# Recognition of XapR by an antibody Fv

The target was the DNA-binding transcriptional activator XapR of Escherichia coli, possibly a single domain of it.

Target sequence: MPGSGEWRQNHRTGFTSLRLHESAFLVAMPEEHHLSSFSTVPLEALRDEYFVTMPPVYTDWDFLQRVCQQVGFSPVVIREVNEPQTVLAMVSMGIGITLIADSYAQMNWPGVIFRPLKQRIPADLYCL

Starting Fv: VH: QVQLQESGPGLVAPSQSLSITCTVSGFSLEYYGVNWVRQPPGKGLEWLGMIKHDGSTSYNSALKSRLSISKDNSKSQVFLKMNSLHTDDTARYYCARNASMRFGYWGQGTTLTVSS VL: DIVLTQSPASLSASVGETVTITCRASGNIKRNLAWYQQKQGKSPQLLVYYASRLADGVPSRFSGSGSGTQYSLKINSLQPDDFGSYYCQHVPKNSSTFGGGTKLEIK

Computed backbone of the complex, before any changes:
């Protein structure tokens, strides 16, 4: 987003936007997943993955699907579960992967590895 | 559609070197690794090694001194080299895509015969 | 280093029977185990990964199970097309190993 131009005019006037905290989606995957070898995961590398997802109250999946479509794929969702801890339990079991807000990476979740995406996807509306 | 195809010399004399090429399509070597697997006639599958997206390699410890795997991302090709061939290296050689803790896509394989 | 032991090494069965093939790991592989079918003269084809997840297009009469060091592939209601060899595989991110294989023959 730097380069849109509307943020660049005469910043000496003091109209700097307040972006003090931003959260982003991470990819959560099983510990031995091949994508864990990336330090940042390109979004297009997820094209052949199976996804476990949550209801809209936790994750705007329609938004995430549109973002994936912009890099050329439609994610395959094999399961929707009711709660974030259930989705991470399924990820640890190797059922699939998920996209989840970075606040969940602060918890100790055995068998799950979190990685940032190369394309930053904002998750501010979906943080606790 | 994901495809892999091996090509190699077919017949090689003992003590020579093997060079096999895996040509891939339908996916990028920038995102996926490739494994090499062989199968001697009438015997099981033996993993030889792999090359990851970042170019790092891993090898079967029993064969490591004789193996080299490399790739050219722009040509969509992965290369297996094996030195100091023995008749016991006679096998069908496969390449397979590494993704999501499985080998979901395999080439048809190419047969190598090591014979004096 | 993980060693996979498949049993039995060979098995004869009739069309319509149910068979189970086992794979024992020398240590805990945390369900990171795949199963392949190989018909004579063909490349291996993925059946199951992560112990129990069926690959796309694989008939539901195939099922995988297990945890820790003990894993199984079950084939219900054998069809003529199911005869061939079966391999288990452990797939850590920097290596791989195969079991010795199980040959399934028509009785």
């Amino acid at each position: 987003m730097p380069g849109s131009g509307e943020w660049r005019q005469n910043h000496r006037t003091g109209f700097t936007s307040l972006r003090l905290h931003e959260s982003a989606f991470l990819v959560a995957m099983p510990e031995e997943h091949h994508l864990s070898s990336f330090s940042t995961v390109p979004l297009e590398a997820l094209r052949d993955e199976y996804f476990v997802t949550m209801p809209p109250v936790y994750t705007d999946w329609d938004f995430l699907q549109r973002v994936c479509q912009q890099v050329g794929f439609s994610p395959v969702v094999i399961r929707e579960v009711n709660e974030p801890q259930t989705v991470l339990a399924m990820v640890s079991m190797g059922i699939g992967i998920t996209l989840i807000a970075d606040s969940y990476a602060q918890m100790n979740w055995p068998g799950v590895i979190f990685r940032p995406l190369k394309q930053r996807i904002p998750a501010d509306l979906y943080c606790l | 559609q994901v495809q892999l195809q091996e090509s190699g010399p077919g017949l090689v004399a003992p003590s020579q070197s093997l060079s096999i090429t895996c040509t891939v399509s339908g996916f990028s070597l920038e995102y996926y690794g490739v494994n090499w697997v062989r199968q001697p006639p009438g015997k099981g599958l033996e993993w030889l090694g792999m090359i990851k997206h970042d170019g790092s390699t891993s090898y079967n410890s029993a064969l490591k001194s004789r193996l080299s795997i490399s790739k050219d991302n722009s040509k969509s090709q992965v290369f297996l080299k094996m030195n100091s061939l023995h008749t016991d290296d006679t096998a069908r050689y496969y390449c397979a895509r590494n993704a999501s803790m499985r080998f979901g896509y395999w080439g048809q394989g190419t047969t190598l015969t090591v014979s004096s | 280093d993980i060693v996979l032991t498949q049993s039995p090494a060979s098995l004869s069965a009739s069309v319509g029977e149910t068979v189970t093939i086992t794979c024992r790991a020398s240590g805990n592989i945390k369900r990171n185990l795949a199963w392949y079918q190989q018909k004579q003269g063909k490349s291996p084809q993925l059946l199951v990964y992560y112990a129990s997840r069926l690959a796309d297009g694989v008939p539901s009469r195939f099922s995988g199970s297990g945890s820790g060091t003990q894993y199984s592939l079950k084939i219900n209601s054998l069809q003529p097309d199911d005869f061939g060899s079966y391999y288990c595989q452990h797939v850590p991110k920097n290596s791989s190993t195969f079991g010795g294989g199980t040959k399934l023959e028509i009785k």

Nothing here was measured; all structures and outcomes are computed predictions.

## The light chain at target E32

The short version for L:N32T: much better predicted binding. (H: and L: mark the heavy and light chains, each numbered sequentially; target residues carry no prefix.) In CDR-L1, asparagine had only grazed E32, whereas threonine packed against it, suggesting that the compact, branched side chain fitted better. Elsewhere, L:R53 gained contact with I95 and H:H53 lost its hydrogen bond to S37. This mutant became the incumbent, the design to beat.

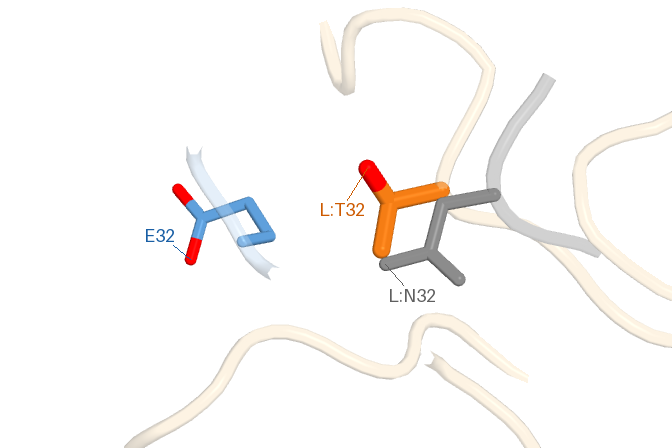
L:N32T beside E32, with the old side chain gray, the new one orange and the target blue. The close-ups each come from a single predicted structure, whose polar contacts are dashed; only those that persist from model to model count as bonds in the text.

H:K52N + L:K93R was worth a look, because it improved predicted binding. In CDR-L3, arginine kept lysine's hydrogen bonds to E32 and S36, adding a salt bridge to E32, a hydrogen bond to the E31 backbone and packing against S36 and S37. Lysine's proximity to the like-charged R115 also disappeared. In CDR-H2, H:N52 brushed S37 as lysine had. H:H53 regained its bond to S37, while H:Y32 lost one to D48. Neither mutation could be credited alone, and both were carried forward.

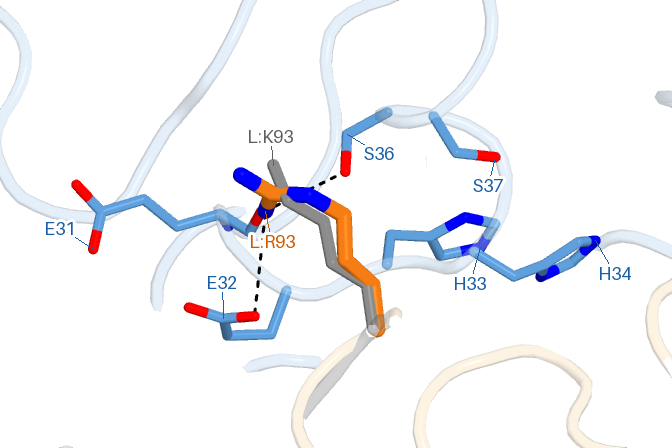
L:K93R among E31, E32, S36 and S37.

## Around target H34 and S37

Upon H:Y32W, the modelled complex became less favorable. This CDR-H1 tyrosine had rested against H34; tryptophan lay against A45 and R47 instead, perhaps too bulky for the original niche. H:R97 gained a salt bridge to D48, but L:R53 left I95, and L:R93 lost its E31 hydrogen bond and E32 salt bridge. The incumbent stayed.

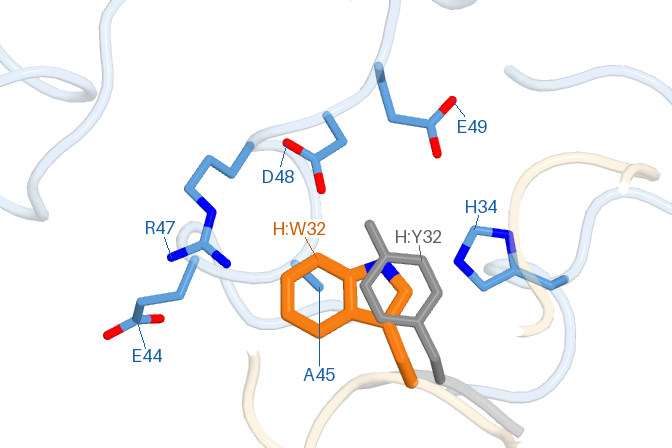
H:Y32W with H34, A45 and R47.

The short version for H:Y32H + L:R93S: no real change in expected binding. Histidine preserved the packing against H34 and added a hydrogen bond to it. Serine shed all of arginine's contacts except the backbone hydrogen bond to E32. Either gain and loss cancelled, or arginine's side-chain contacts mattered little. Neither mutation was kept.

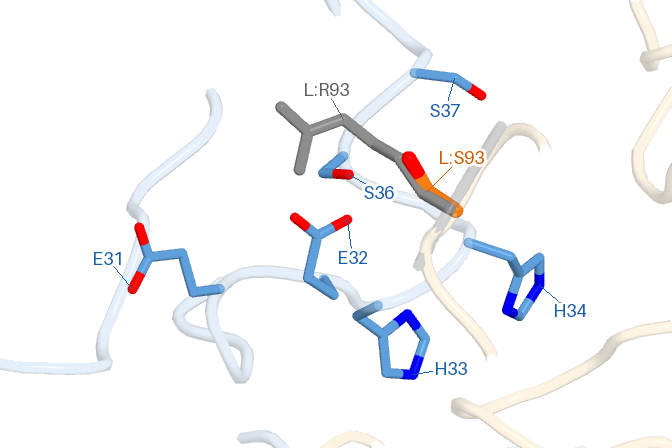
L:R93S near E31, E32, S36 and S37.

L:R31K + L:R93Y merited attention, because it strengthened predicted binding. Neither residue at L:31 touched the target steadily. Tyrosine retained the backbone hydrogen bond to E32 and lay against E32 and S37, giving up the salt bridge and the bonds to E31 and S36. A broad ring may serve this surface at least as well as a charge, although its effect was not isolated. H:M101 lost contact with E32. The pair entered the incumbent.

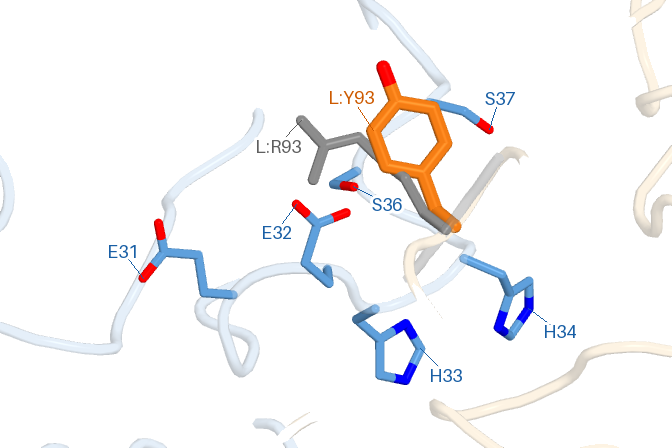
L:R93Y near E31, E32, S36 and S37.

## CDR-H3 and CDR-L1

Upon H:M101H + L:K30H, predicted binding fell sharply. Methionine had nestled against P30 and H33, and lysine had formed a salt bridge with E31. The Fv now shifted: H:H101 met target Y50 and hydrogen-bonded to the backbones of G94 and I95, while L:H30 lay against M93 and I95. CDR-H1 exchanged H34, E44 and A45 for F38 and R47. The new contacts apparently could not replace the original packing and charge pairing, and the mutant was dropped.

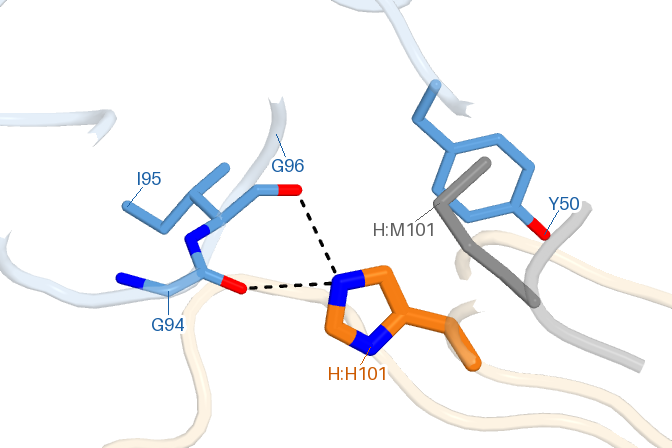
H:M101H with target Y50, G94 and I95, the old binder laid onto the new pose.

The short version for H:S100T + L:T32N: much worse predicted binding. Serine had hydrogen-bonded to H33 and E49 and, through its backbone, to H34, while L:T32 had packed against E32. The mutant could not be placed reliably, so its contacts were unknown. An extra methyl group might crowd the serine site, but the pair also reversed the earlier favorable L:N32T. The incumbent stood.

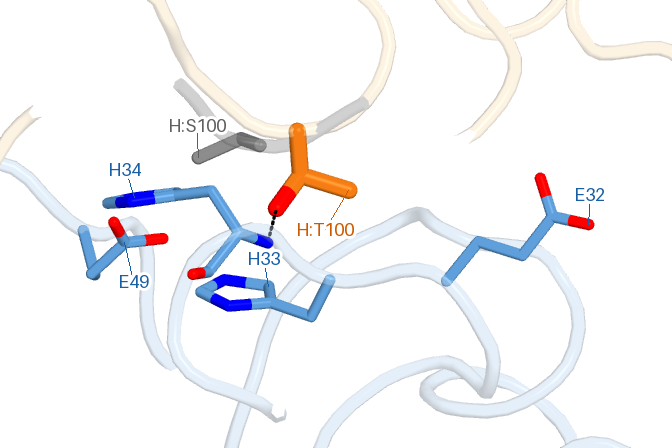
H:S100T with H33, H34 and E49.

## CDR-L2 at target S92 to I95

L:Y50R + L:R53L was worth a look, because it left predicted binding about where it was. Arginine preserved tyrosine's hydrogen bond to the S92 backbone and its contact with G94, though not those with P30 and M93. At L:53, leucine covered G94 and I95 as arginine had, suggesting that this contact needed no charge. The pair was not adopted.

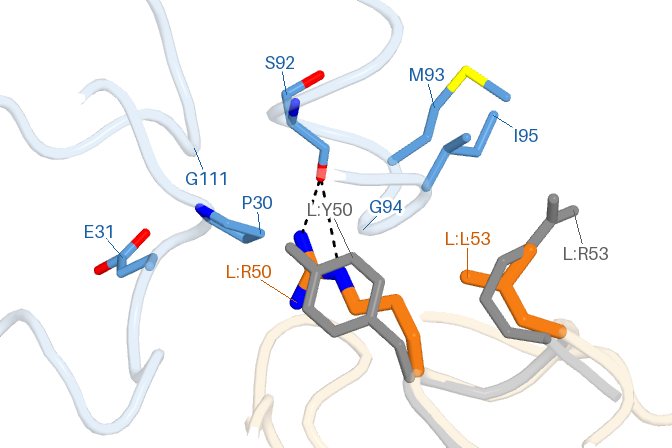
L:Y50R + L:R53L with P30 and S92 to I95.

## The aromatic contacts and their neighbors

Upon H:Y32Q + H:N52Y, the computed complex became far less favorable. In the incumbent, H:Y32 leaned on H34 and H:N52 by now hydrogen-bonded to S37. No dependable arrangement emerged for the mutant. Removing one ring or forcing another into a small polar site could have been responsible, and both mutations were discarded.

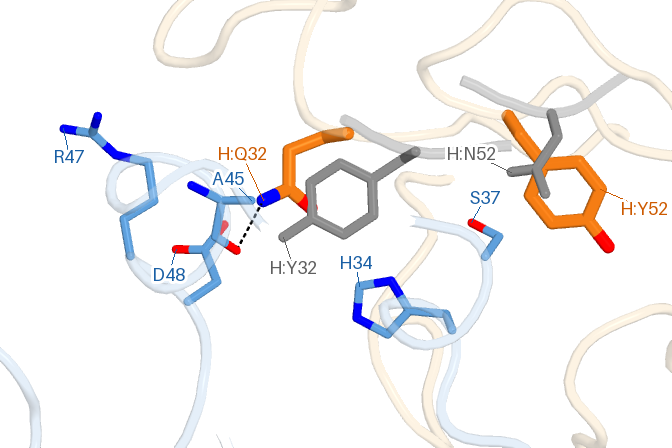
H:Y32Q + H:N52Y with H34, S37 and A45.

The short version for H:Y32F + L:T32I: much weaker predicted binding. Without the hydroxyl, the ring only skimmed H34, A45 and D48, while isoleucine still packed against E32. L:Y50 lost P30 and L:R53 lost G94, although H:R97, H:M101 and L:Y93 gained contacts with D48, E32 and H34, respectively. Each mutation removed a hydroxyl, but the contacts did not explain so large a decline. The incumbent remained.

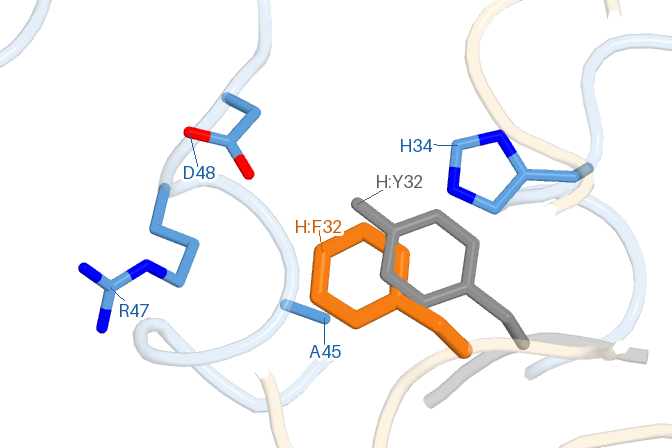
H:Y32F beside H34, A45 and D48.

L:Y50L + L:V91P merited attention, because it greatly impaired predicted binding. Tyrosine had covered P30, M93 and G94 and bonded to the S92 backbone; valine had scarcely reached E32. The mutant's placement was uncertain. Unlike tyrosine or arginine, leucine has no side-chain hydrogen-bond donor, and proline may have distorted CDR-L3. Neither was retained.

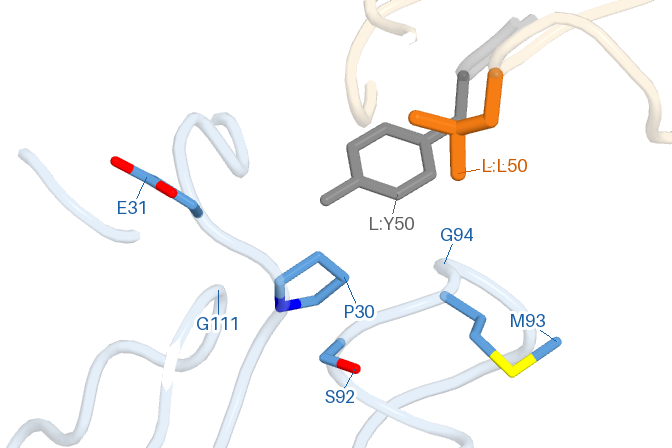
L:Y50L with P30, S92, M93 and G94.

## The CDR3 loops and CDR-H1

Upon H:S100D, expected binding dropped steeply. Serine's bonds to H33, H34 and E49 gave way to a complex with no trustworthy geometry. Aspartate would bring a negative charge close to E49 and remove a hydroxyl donor, a plausible cause. Serine stayed.

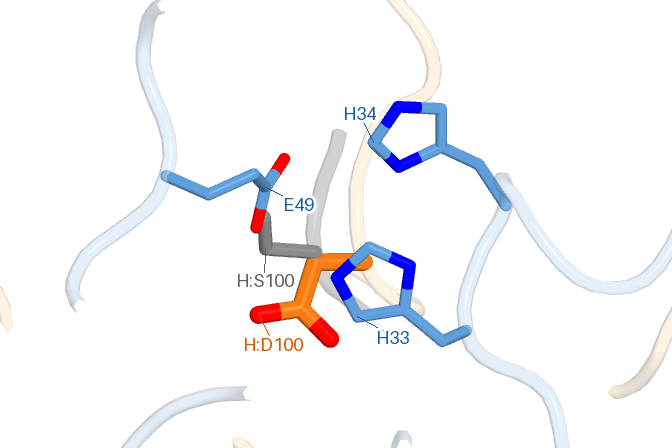
H:S100D with H33, H34 and E49, the mutant laid onto the earlier design's pose.

The short version for H:Y32L + H:M101V: far poorer computed binding. Leucine still touched H34, and valine held H33 but fell short of P30. The hydrogen bonds from H:N52 to S37 and L:Y50 to S92 also vanished. The smaller aliphatic side chains may have seated the Fv less well, and the pair was set aside.

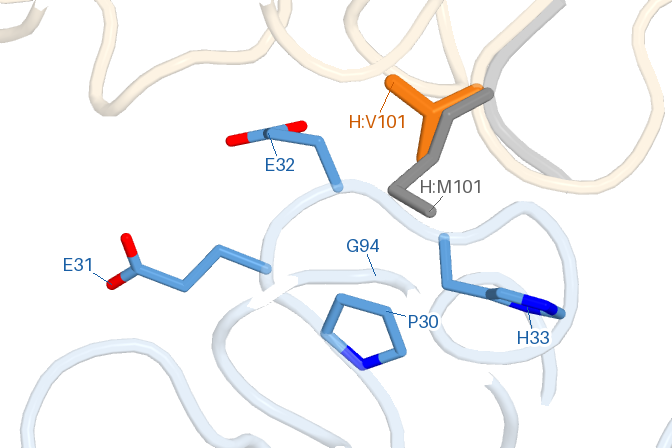
H:M101V beside P30 and H33.

L:P92D was worth a look, because it severely weakened predicted binding. Proline had made only glancing contact with E32, and the mutant found no reliable binding position. Aspartate may have been repelled by E32, or may have loosened a loop that proline held in shape. Proline was kept.

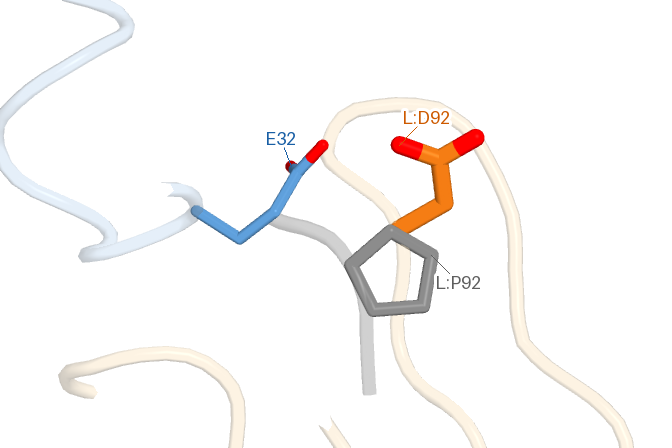
L:P92D with E32, the mutant laid onto the earlier design's pose.

Upon H:E30D, the modelled complex remained about as favorable. Both acidic side chains merely brushed F38, so shortening this CDR-H1 residue probably disturbed little. The incumbent was unchanged.

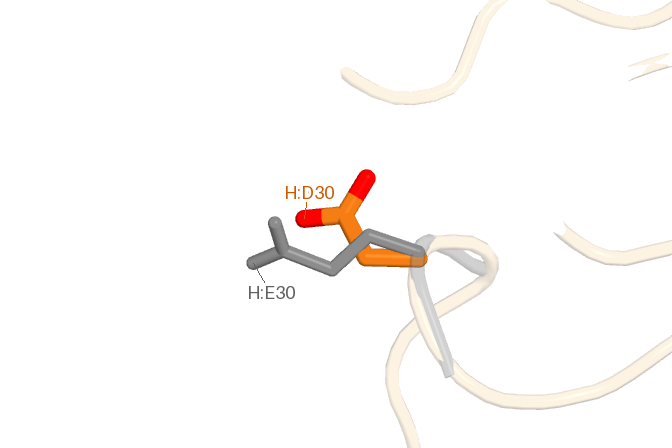
H:E30D, with no target residue close enough to be drawn.

## The interface as a whole

The best design carried H:K52N + L:R31K + L:N32T + L:K93Y. Its interface was modelled with confidence, and it was predicted to bind far better than the starting Fv.

Final Fv: VH: QVQLQESGPGLVAPSQSLSITCTVSGFSLEYYGVNWVRQPPGKGLEWLGMINHDGSTSYNSALKSRLSISKDNSKSQVFLKMNSLHTDDTARYYCARNASMRFGYWGQGTTLTVSS VL: DIVLTQSPASLSASVGETVTITCRASGNIKKTLAWYQQKQGKSPQLLVYYASRLADGVPSRFSGSGSGTQYSLKINSLQPDDFGSYYCQHVPYNSSTFGGGTKLEIK

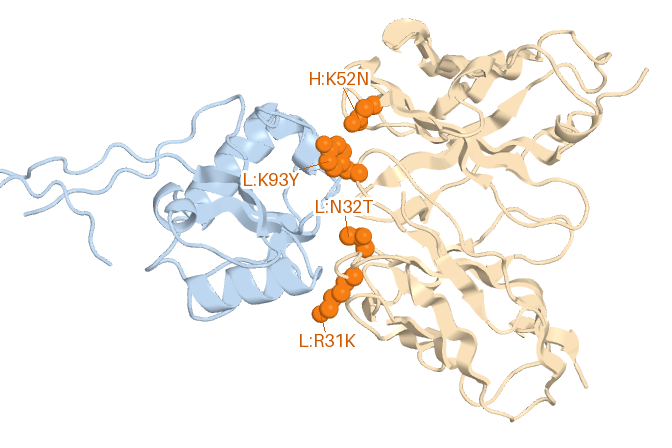
The whole final complex, with the target pale blue, the binder pale orange and side chains that differ from the start as orange spheres.

Along the target's P30 to S37 stretch, the predictions favored a close fit with polar side chains: compact threonine at L:32, tyrosine at L:93 and a small hydroxyl donor, serine, at H:100. A polar ring suited H:32, with tyrosine retained and histidine apparently tolerated. Supporting contacts, none tested singly, came from methionine at H:101, lysine at L:30 opposite E31, and H:N52 and H:H53 bonding to S37. On the flanks, H:Y31 covered P42, E44 and A45, while L:50 seemed to need a long donor reaching the S92 backbone.

The predictions disfavored aspartate at H:100 or L:92, both near target glutamates, and tryptophan at H:32. Less certainly, because the mutations came in pairs, they also argued against losing the polar ring at H:32, replacing H:M101, or putting leucine at L:50.